A nanobody against an (S)-ureidoglycine aminohydrolase cupin domain

The nanobody covered a patch of hydrophobic strand and loop side chains, bordered by charged and mostly acidic residues, on an (S)-ureidoglycine aminohydrolase cupin domain-containing protein. All structures and binding outcomes described here were predicted in silico from a model's assessment of the interface, and none was measured.

Target sequence: MSDRLIRFDKAAMEPETGAPDKAKVRSGRPTQKTWNFEDDGNGLFAGIWESSAGEWDVEYTEWEFFHILEGVSVLTEEGGEPVKLTAGDSFVIRPGFKGRWRVVEPTKKHYVVKV

Starting nanobody sequence: QVQLVETGGGLVQAGGSLRLSCAASGRTIKSYTVAWFRQAPGTEREFVALINFLGKTNYADSVKGRFVISRDNDKNMAYLQMNSLKSEDTAIYYCGAVFLFRPTPTLSDDQYSYWGQGTQVTVSS

Predicted complex (target, then binder):
């Protein structure tokens, strides 16, 4: 692969591990892994994200496209109805989204983020 | 894996200055938030300053106007310029880093994934 074509190969990279801010966790003890394959130095990121079961508050100040690879999650905007997320689903979250992410079954996604 | 090493600590008179360096290796930290924390004996580690991947900074009230955090992504370094030092600034200073692509500052030490071993700063009267 050249520098201009990047394969998302998890085996070639150690993930960043983390968790949502404890103050934002509603239930469970979700833990997360991120393999970030694209970084243009100017706020563009792309990669793979995984999370174990749990529920936490989210507030987006960034733009995100994501595509669910596996698992079951539910995304609920404040004042809105829950939206189920399963394999094959794609979404854009725009800045200003405030709500909660509930991982029912461990969830994996491809993402593209612009900050 | 990111490894962090702090340097630049030492003994300094009150009113003096020191510059701490945080050298990163293993991965570039250009897209990481880098922060300095400090811990005096018998206290909890406390936030001092951070700089996120966009260059936005945040400071503890106790150091505002005296300390300046900066970064040099080409050298994979972050710095803490400490001016007008006081005896209460005496502590071990730790550099921390976390990969967060959100611009929101992270002031809690439990959100940082990588830590250096620390460098002692002692301010004498």
């Amino acid at each position: 692969m050249s520098d201009r074509l990047i394969r998302f190969d998890k085996a070639a990279m150690e993930p960043e591990t983390g968790a949502p801010d404890k103050a934002k966790v509603r239930s469970g003890r979700p833990t997360q892994k991120t393999w970030n394959f694209e970084d243009d130095g100017n706020g563009l990121f792309a990669g793979i994200w995984e999370s174990s079961a749990g529920e936490w508050d989210v507030e987006y100040t960034e733009w995100e496209f994501f595509h669910i690879l596996e698992g079951v999650s539910v995304l609920t905007e404040e004042g809105g109805e829950p939206v189920k997320l399963t394999a094959g689903d794609s979404f854009v979250i725009r800045p200003g989204f405030k709500g909660r992410w509930r991982v029912v079954e461990p969830t994996k996604k491809h993402y593209v983020v612009k900050v | 894996q990111v490894q962090l090493v702090e340097t630049g600590g030492g003994l300094v008179q009150a009113g003096g200055s020191l510059r701490l360096s945080c050298a990163a290796s293993g991965r570039t930290i250009k897209s990481y938030t880098v922060a300095w924390f400090r811990q005096a004996p018998g206290t909890e580690r406390e936030f001092v300053a951070l700089i996120n991947f966009l260059g936005k900074t945040n400071y503890a009230d106790s150091v505002k106007g005296r300390f300046v955090i900066s970064r040099d992504n080409d050298k994979n370094m972050a710095y803490l310029q400490m001016n007008s030092l006081k005896s209460e600034d005496t502590a071990i200073y730790y550099c921390g880093a976390v990969f967060l692509f959100r611009p929101t500052p992270t002031l809690s030490d439990d959100q940082y994934s990588y830590w250096g071993q620390g460098t002692q700063v002692t301010v004498s009267s």

Residues are numbered sequentially along each chain, without an antibody numbering scheme. The hydrophobic part of the site comprised target F45, Y111, V113 and V115. In the starting design, F101 of the binder's CDR3 lay against the first three, while F53 and L54 of CDR2 and P103 of CDR3 met V115. At the border, target E16 was surrounded by binder R27, Y32, F99 and Y114. Binder S31 hydrogen-bonded to target D39, and binder R102 and D110 formed salt bridges with target E62 and K22, respectively. Each variant was built on the running best and compared with it.

Variant 1. With P103L and T104L, both in CDR3, predicted affinity increased. Leucine at binder position 103 rested on target V115, as the proline had, and neither threonine nor leucine at 104 made a lasting contact. The contacts therefore did not explain the gain, although removing a proline may have let the loop settle differently. Both leucines were carried forward.

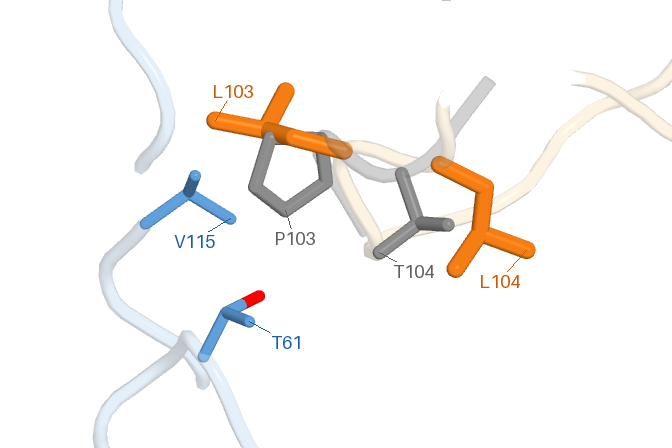
P103L and T104L near target T61 and V115, with old side chains in gray, new ones in orange and target residues in blue. Throughout, dashed lines are the polar contacts of just the one model drawn; the text goes by what most predictions agree on, which may be fewer bonds.

Variant 2. The CDR3 mutations S108N and Y114S were computed to be unfavorable. Binder N108 gained a hydrogen bond to target D21, which the serine had only grazed, and binder L104 came to rest against target E59. However, binder Y114 had both packed against target E16 and hydrogen-bonded to it, and serine did neither. A bond from binder S113 to the backbone of target T17 also disappeared. The losses along this strand probably outweighed the gains, and the running best was unchanged.

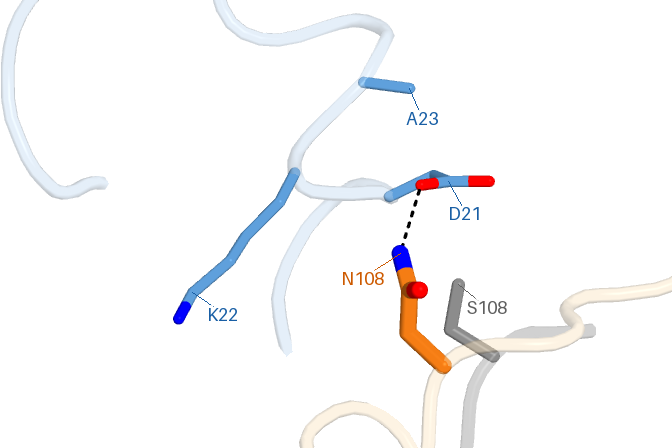
S108N beside target D21, K22 and A23.

Variant 3. Combining R27S in CDR1 with Y114W in CDR3 sent computed binding sharply down. Binder R27 had formed a salt bridge with target E16, whereas the short, neutral serine made no steady contact. Tryptophan at 114 still donated a hydrogen bond to E16 but lacked the tyrosine's packing. Both mutations thus took something from the same glutamate, a plausible reason for so large a drop. Neither was kept.

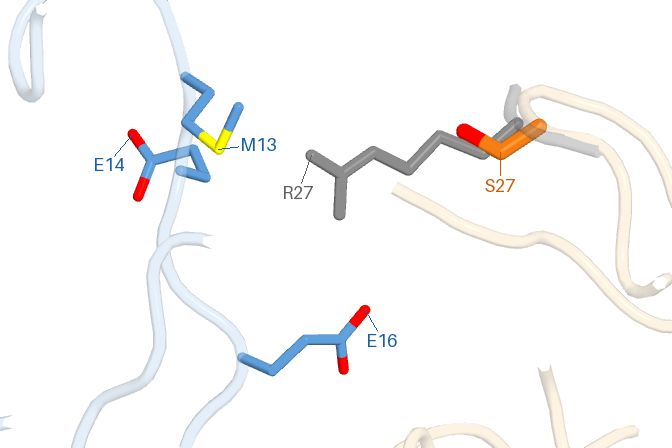
R27S with target M13, E14 and E16.

Variant 4. A design carrying S31H in CDR1 and F101W in CDR3 was far inferior by the score. It could not be placed reliably on the target, so the new contacts were unknown. Previously, binder S31 had hydrogen-bonded to target D39, and binder F101 had lain against target F45, Y111 and V113. Both replacements were bulkier, and either may have crowded a close-fitting site. The pair was discarded.

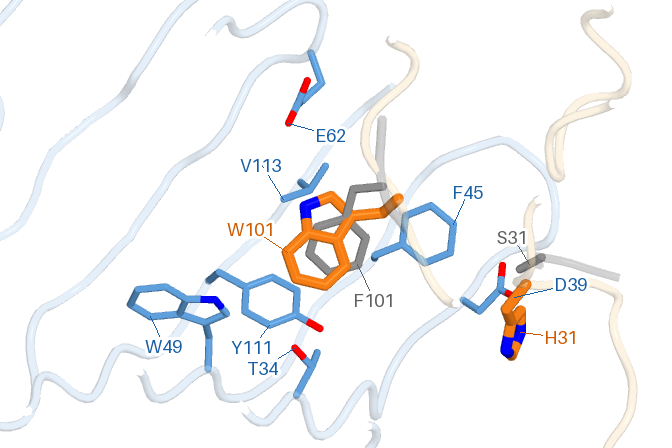
F101W and S31H amid target D39, F45, Y111, V113 and their neighbors.

Variant 5. D110N and S113D, which moved a negative charge along CDR3, were expected to reduce affinity greatly. Again no dependable binding pose emerged. Binder D110 had packed against target K22 and formed a salt bridge with it, and binder S113 had bonded to the backbone of target T17. An aspartate at 113 could have been repelled by this acidic stretch of the target or been unable to replace the serine's bond, but that remained conjecture. The running best stood.

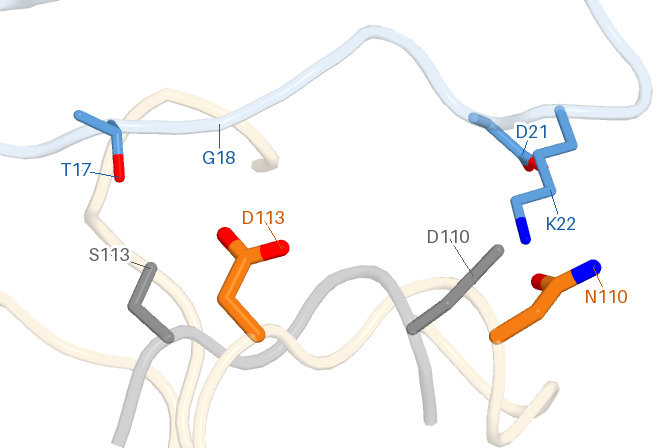
D110N and S113D alongside target T17, G18, D21 and K22.

Variant 6. Predicted affinity decreased with Y32F in CDR1 and D110L in CDR3. Without its hydroxyl, binder residue 32 lost the hydrogen bond to target E16 and merely brushed that residue. Leucine at 110 gave up the salt bridge to target K22 and most of the packing. Binder Q111 found the backbone of target P20, but binder Y114 stopped packing on E16 and the bond from binder S113 to target T17 was lost. Two polar contacts had been removed with little in return, which likely accounted for the decline. The variant was dropped.

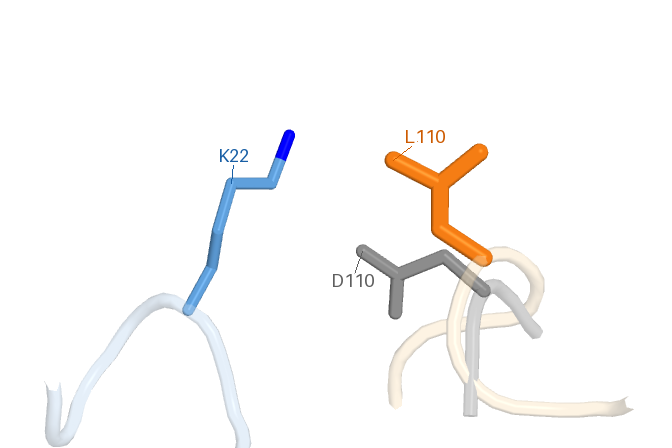
D110L next to target K22.

Variant 7. F101I with L103R, both in CDR3, was inferior by the score. Of the three target residues that binder F101 had covered, isoleucine reached only F45, leaving Y111 and V113. Arginine at 103 abandoned target V115 and made only glancing contact with target P20 and E62. The hydrophobic patch was less well covered at both positions, presumably at a cost, and neither mutation was retained.

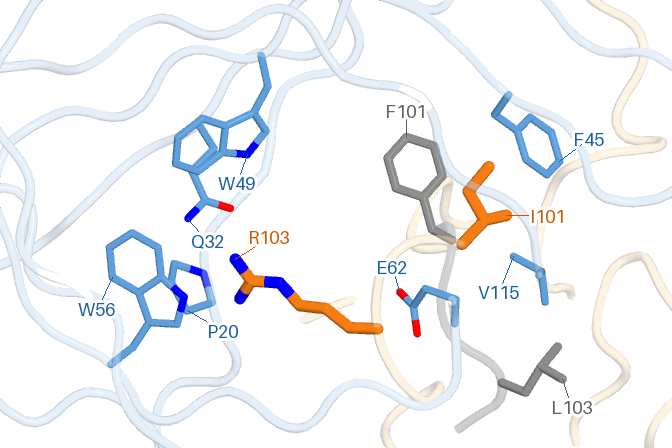
F101I and L103R with target residues including P20, F45, E62 and V115.

Variant 8. When CDR3 received R102S and L107Y, computed binding went up. In the running best, binder R102 had packed against target E62 without the salt bridge seen at the start. The serine only skimmed target T61 and E62, and position 107 had no stable contact before or after. The new contacts arose elsewhere: binder F101 extended to target E62, binder L104 packed against target E59, and binder Q111 hydrogen-bonded to target D21, although the bond from binder S113 to target T17 was lost. A smaller residue at 102 may have let the loop sit closer, but an indirect contribution from Y107 could not be excluded. This became the running best.

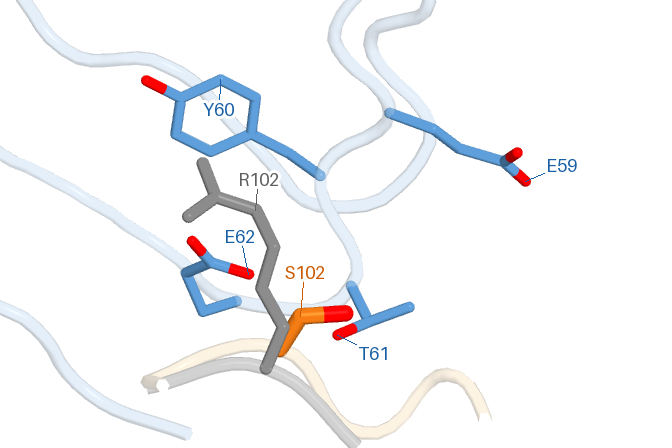
R102S facing target E59, Y60, T61 and E62.

Variant 9. The CDR3 pair F99S and F101L was computed to be strongly unfavorable. No trustworthy complex was obtained. Binder F99 had lain across target E16, N36 and F45, and binder F101 across target F45, E62, Y111 and V113. Together the two rings had linked the polar border to the hydrophobic patch, and the smaller replacements probably could not span that surface. Both phenylalanines stayed.

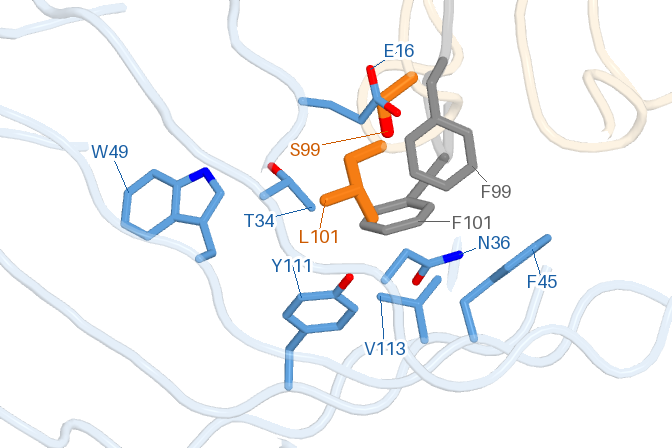
F101L and F99S over target residues including E16, N36, F45, Y111 and V113.

Variant 10. F53Y in CDR2 and F101Y in CDR3 were expected to reduce affinity. Binder Y53 kept target F45 and V115 but no longer touched G43, and binder Y101 kept all four of the phenylalanine's partners. Binder L103 gained packing on target T61 and binder S113 regained its bond to target T17, while binder Q111 lost its bond to target D21. These shifts gave no clear explanation. Neither added hydroxyl made a hydrogen bond to the target, so burying a polar group without a partner may have been the penalty. The running best was retained.

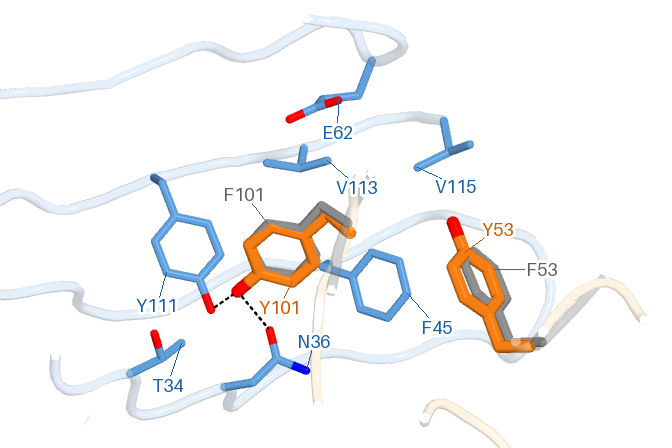
F101Y and F53Y with target F45, E62, Y111, V113, V115 and nearby residues.

Variant 11. F101Y, this time with S102A beside it in CDR3, gave a large decrease in predicted affinity. The tyrosine covered target F45, Y111 and V113 but not E62, and the alanine only grazed E62. Binder L103 lost a backbone hydrogen bond to target T61, and binder Q111 lost its bond to target D21. Binder D110 moved from the like-charged D21 into a salt bridge with target K22, and binder S113 bonded to target T17, yet these gains did not compensate. The loop seemed to have loosened its hold around T61 and E62, and the variant was set aside.

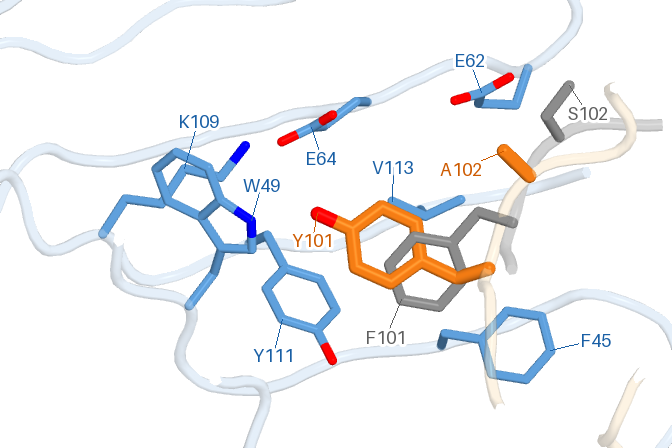
F101Y and S102A among target residues including F45, E62, Y111 and V113.

Variant 12. L54I in CDR2 with L103T in CDR3 left computed binding about level. Binder residue 54 touched target V115 only lightly as either isomer. Threonine at 103 kept the backbone bond to target T61 and added another hydrogen bond to it, but gave up the packing on V115. Binder F53 also lost contact with target G43. The polar gain may have roughly balanced the lost packing, and the running best did not change.

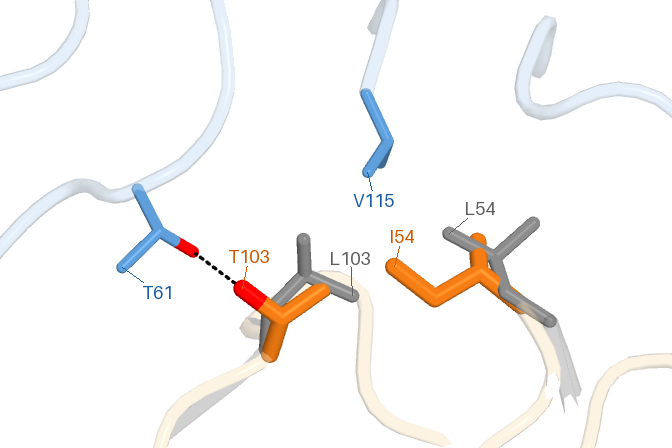
L103T and L54I around target T61 and V115.

Variant 13. F53L in CDR2 together with D110Y in CDR3 was superior by the score. Binder L53 still packed against target F45 and V115, though not G43, and binder L54 now sat properly on V115. In the running best, binder D110 had lain close to the like-charged target D21, with no salt bridge to target K22. Tyrosine removed that repulsion, hydrogen-bonded to D21 and packed against both residues, while binder Q111 ceased to pack on D21. This was an attractive explanation, but the effect of L53 was never separated from it. Both mutations were carried forward.

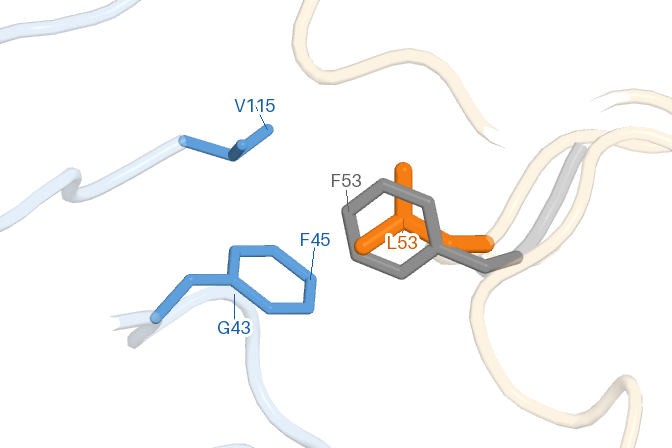
F53L against target G43, F45 and V115.

Variant 14. Computed binding went down with S102N and Q111E in CDR3. Asparagine at 102 made a hydrogen bond to the backbone of target E59, where serine had only skimmed target T61 and E62. At binder position 111, however, a glutamine hydrogen-bonded to target D21 became a carboxylate pressed against that aspartate. Charge repulsion was the likelier cause of the decline, and neither mutation was adopted.

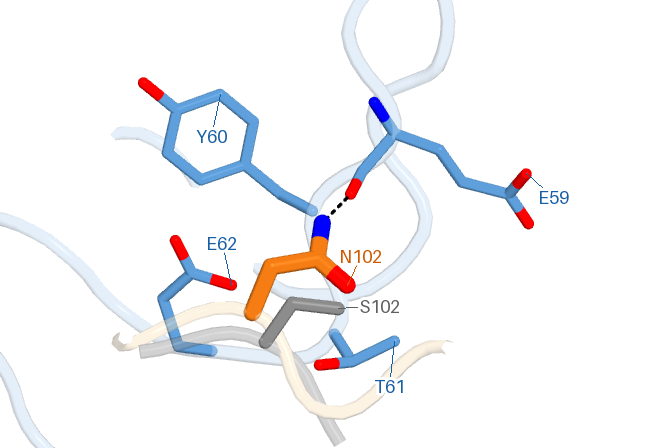
S102N by target E59, Y60, T61 and E62.

Variant 15. S31N in CDR1, paired with Q111E in CDR3, was computed to be unfavorable. Binder N31 preserved the serine's hydrogen bond to target D39 and its packing on target F45. Binder K30 gained a salt bridge to D39, and binder F101 reached target V115, although binder F99 slipped off F45. Binder E111 again sat against target D21, and this time binder Y110 lost its bond to that residue too. Two declines sharing Q111E strengthened the case for repulsion. The running best remained in place.

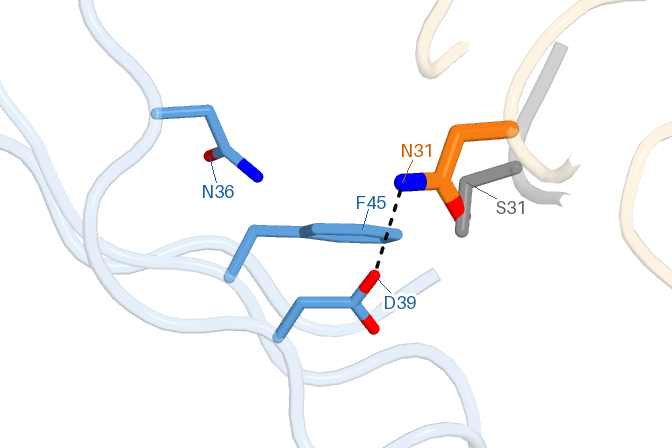
S31N near target N36, D39 and F45.

Variant 16. R27I in CDR1 and F101G in CDR3 were expected to reduce affinity severely. The modelled complex was too uncertain to interpret. Isoleucine could supply neither binder R27's salt bridge to target E16 nor its side-chain hydrogen bonding, and the arginine had also held the backbone of target E14. Glycine left no side chain to cover target F45, E62, Y111 and V113. Either loss might have been enough, and the variant was rejected.

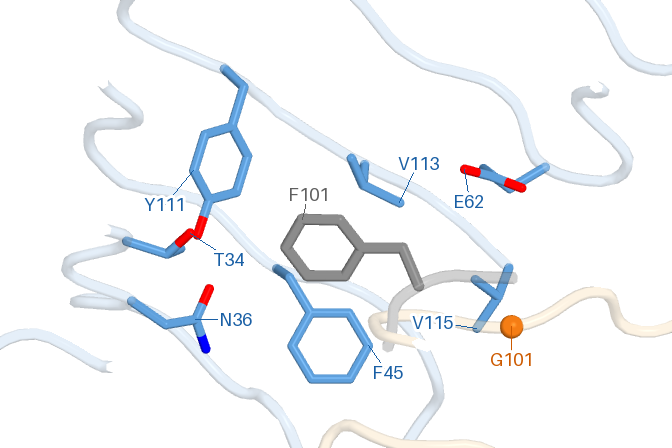
F101G with target F45, E62, Y111, V113 and surrounding residues.

The best design overall was variant 13, which carried F53L, R102S, P103L, T104L, L107Y and D110Y. It was far superior to the starting nanobody by the score, although its interface was predicted with only moderate confidence.

Final nanobody sequence: QVQLVETGGGLVQAGGSLRLSCAASGRTIKSYTVAWFRQAPGTEREFVALINLLGKTNYADSVKGRFVISRDNDKNMAYLQMNSLKSEDTAIYYCGAVFLFSLLPTYSDYQYSYWGQGTQVTVSS

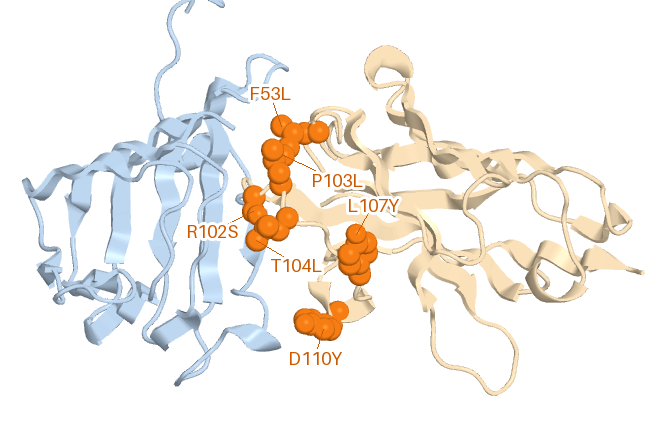
The whole final complex, with the target in pale blue, the binder in pale orange and the side chains that differ from the start as orange spheres.

Because mutations always came in pairs, the preferences at individual positions were inferences. Over target F45, Y111 and V113, the predictions favored phenylalanine at binder position 101, with F99 alongside. Every variant that replaced F101 fared worse, whether the substitute was larger, smaller or hydroxylated. Around target V115, they favored leucines at binder positions 53, 54 and 103, though threonine appeared tolerable at 103, where it could bond to target T61. A small serine at 102 and a leucine at 104 accompanied the best predicted fit along the target loop from E59 to E62.

At the acidic border, the predictions favored a positive charge and hydrogen-bond donors: binder R27, Y32 and Y114 around target E16, binder S31 at target D39, and binder Y110 and Q111 at target D21, with the tyrosine ring also lying on target K22. They disfavored stripping partners from E16, thinning the aromatic cover of the hydrophobic patch, and placing a carboxylate beside D21.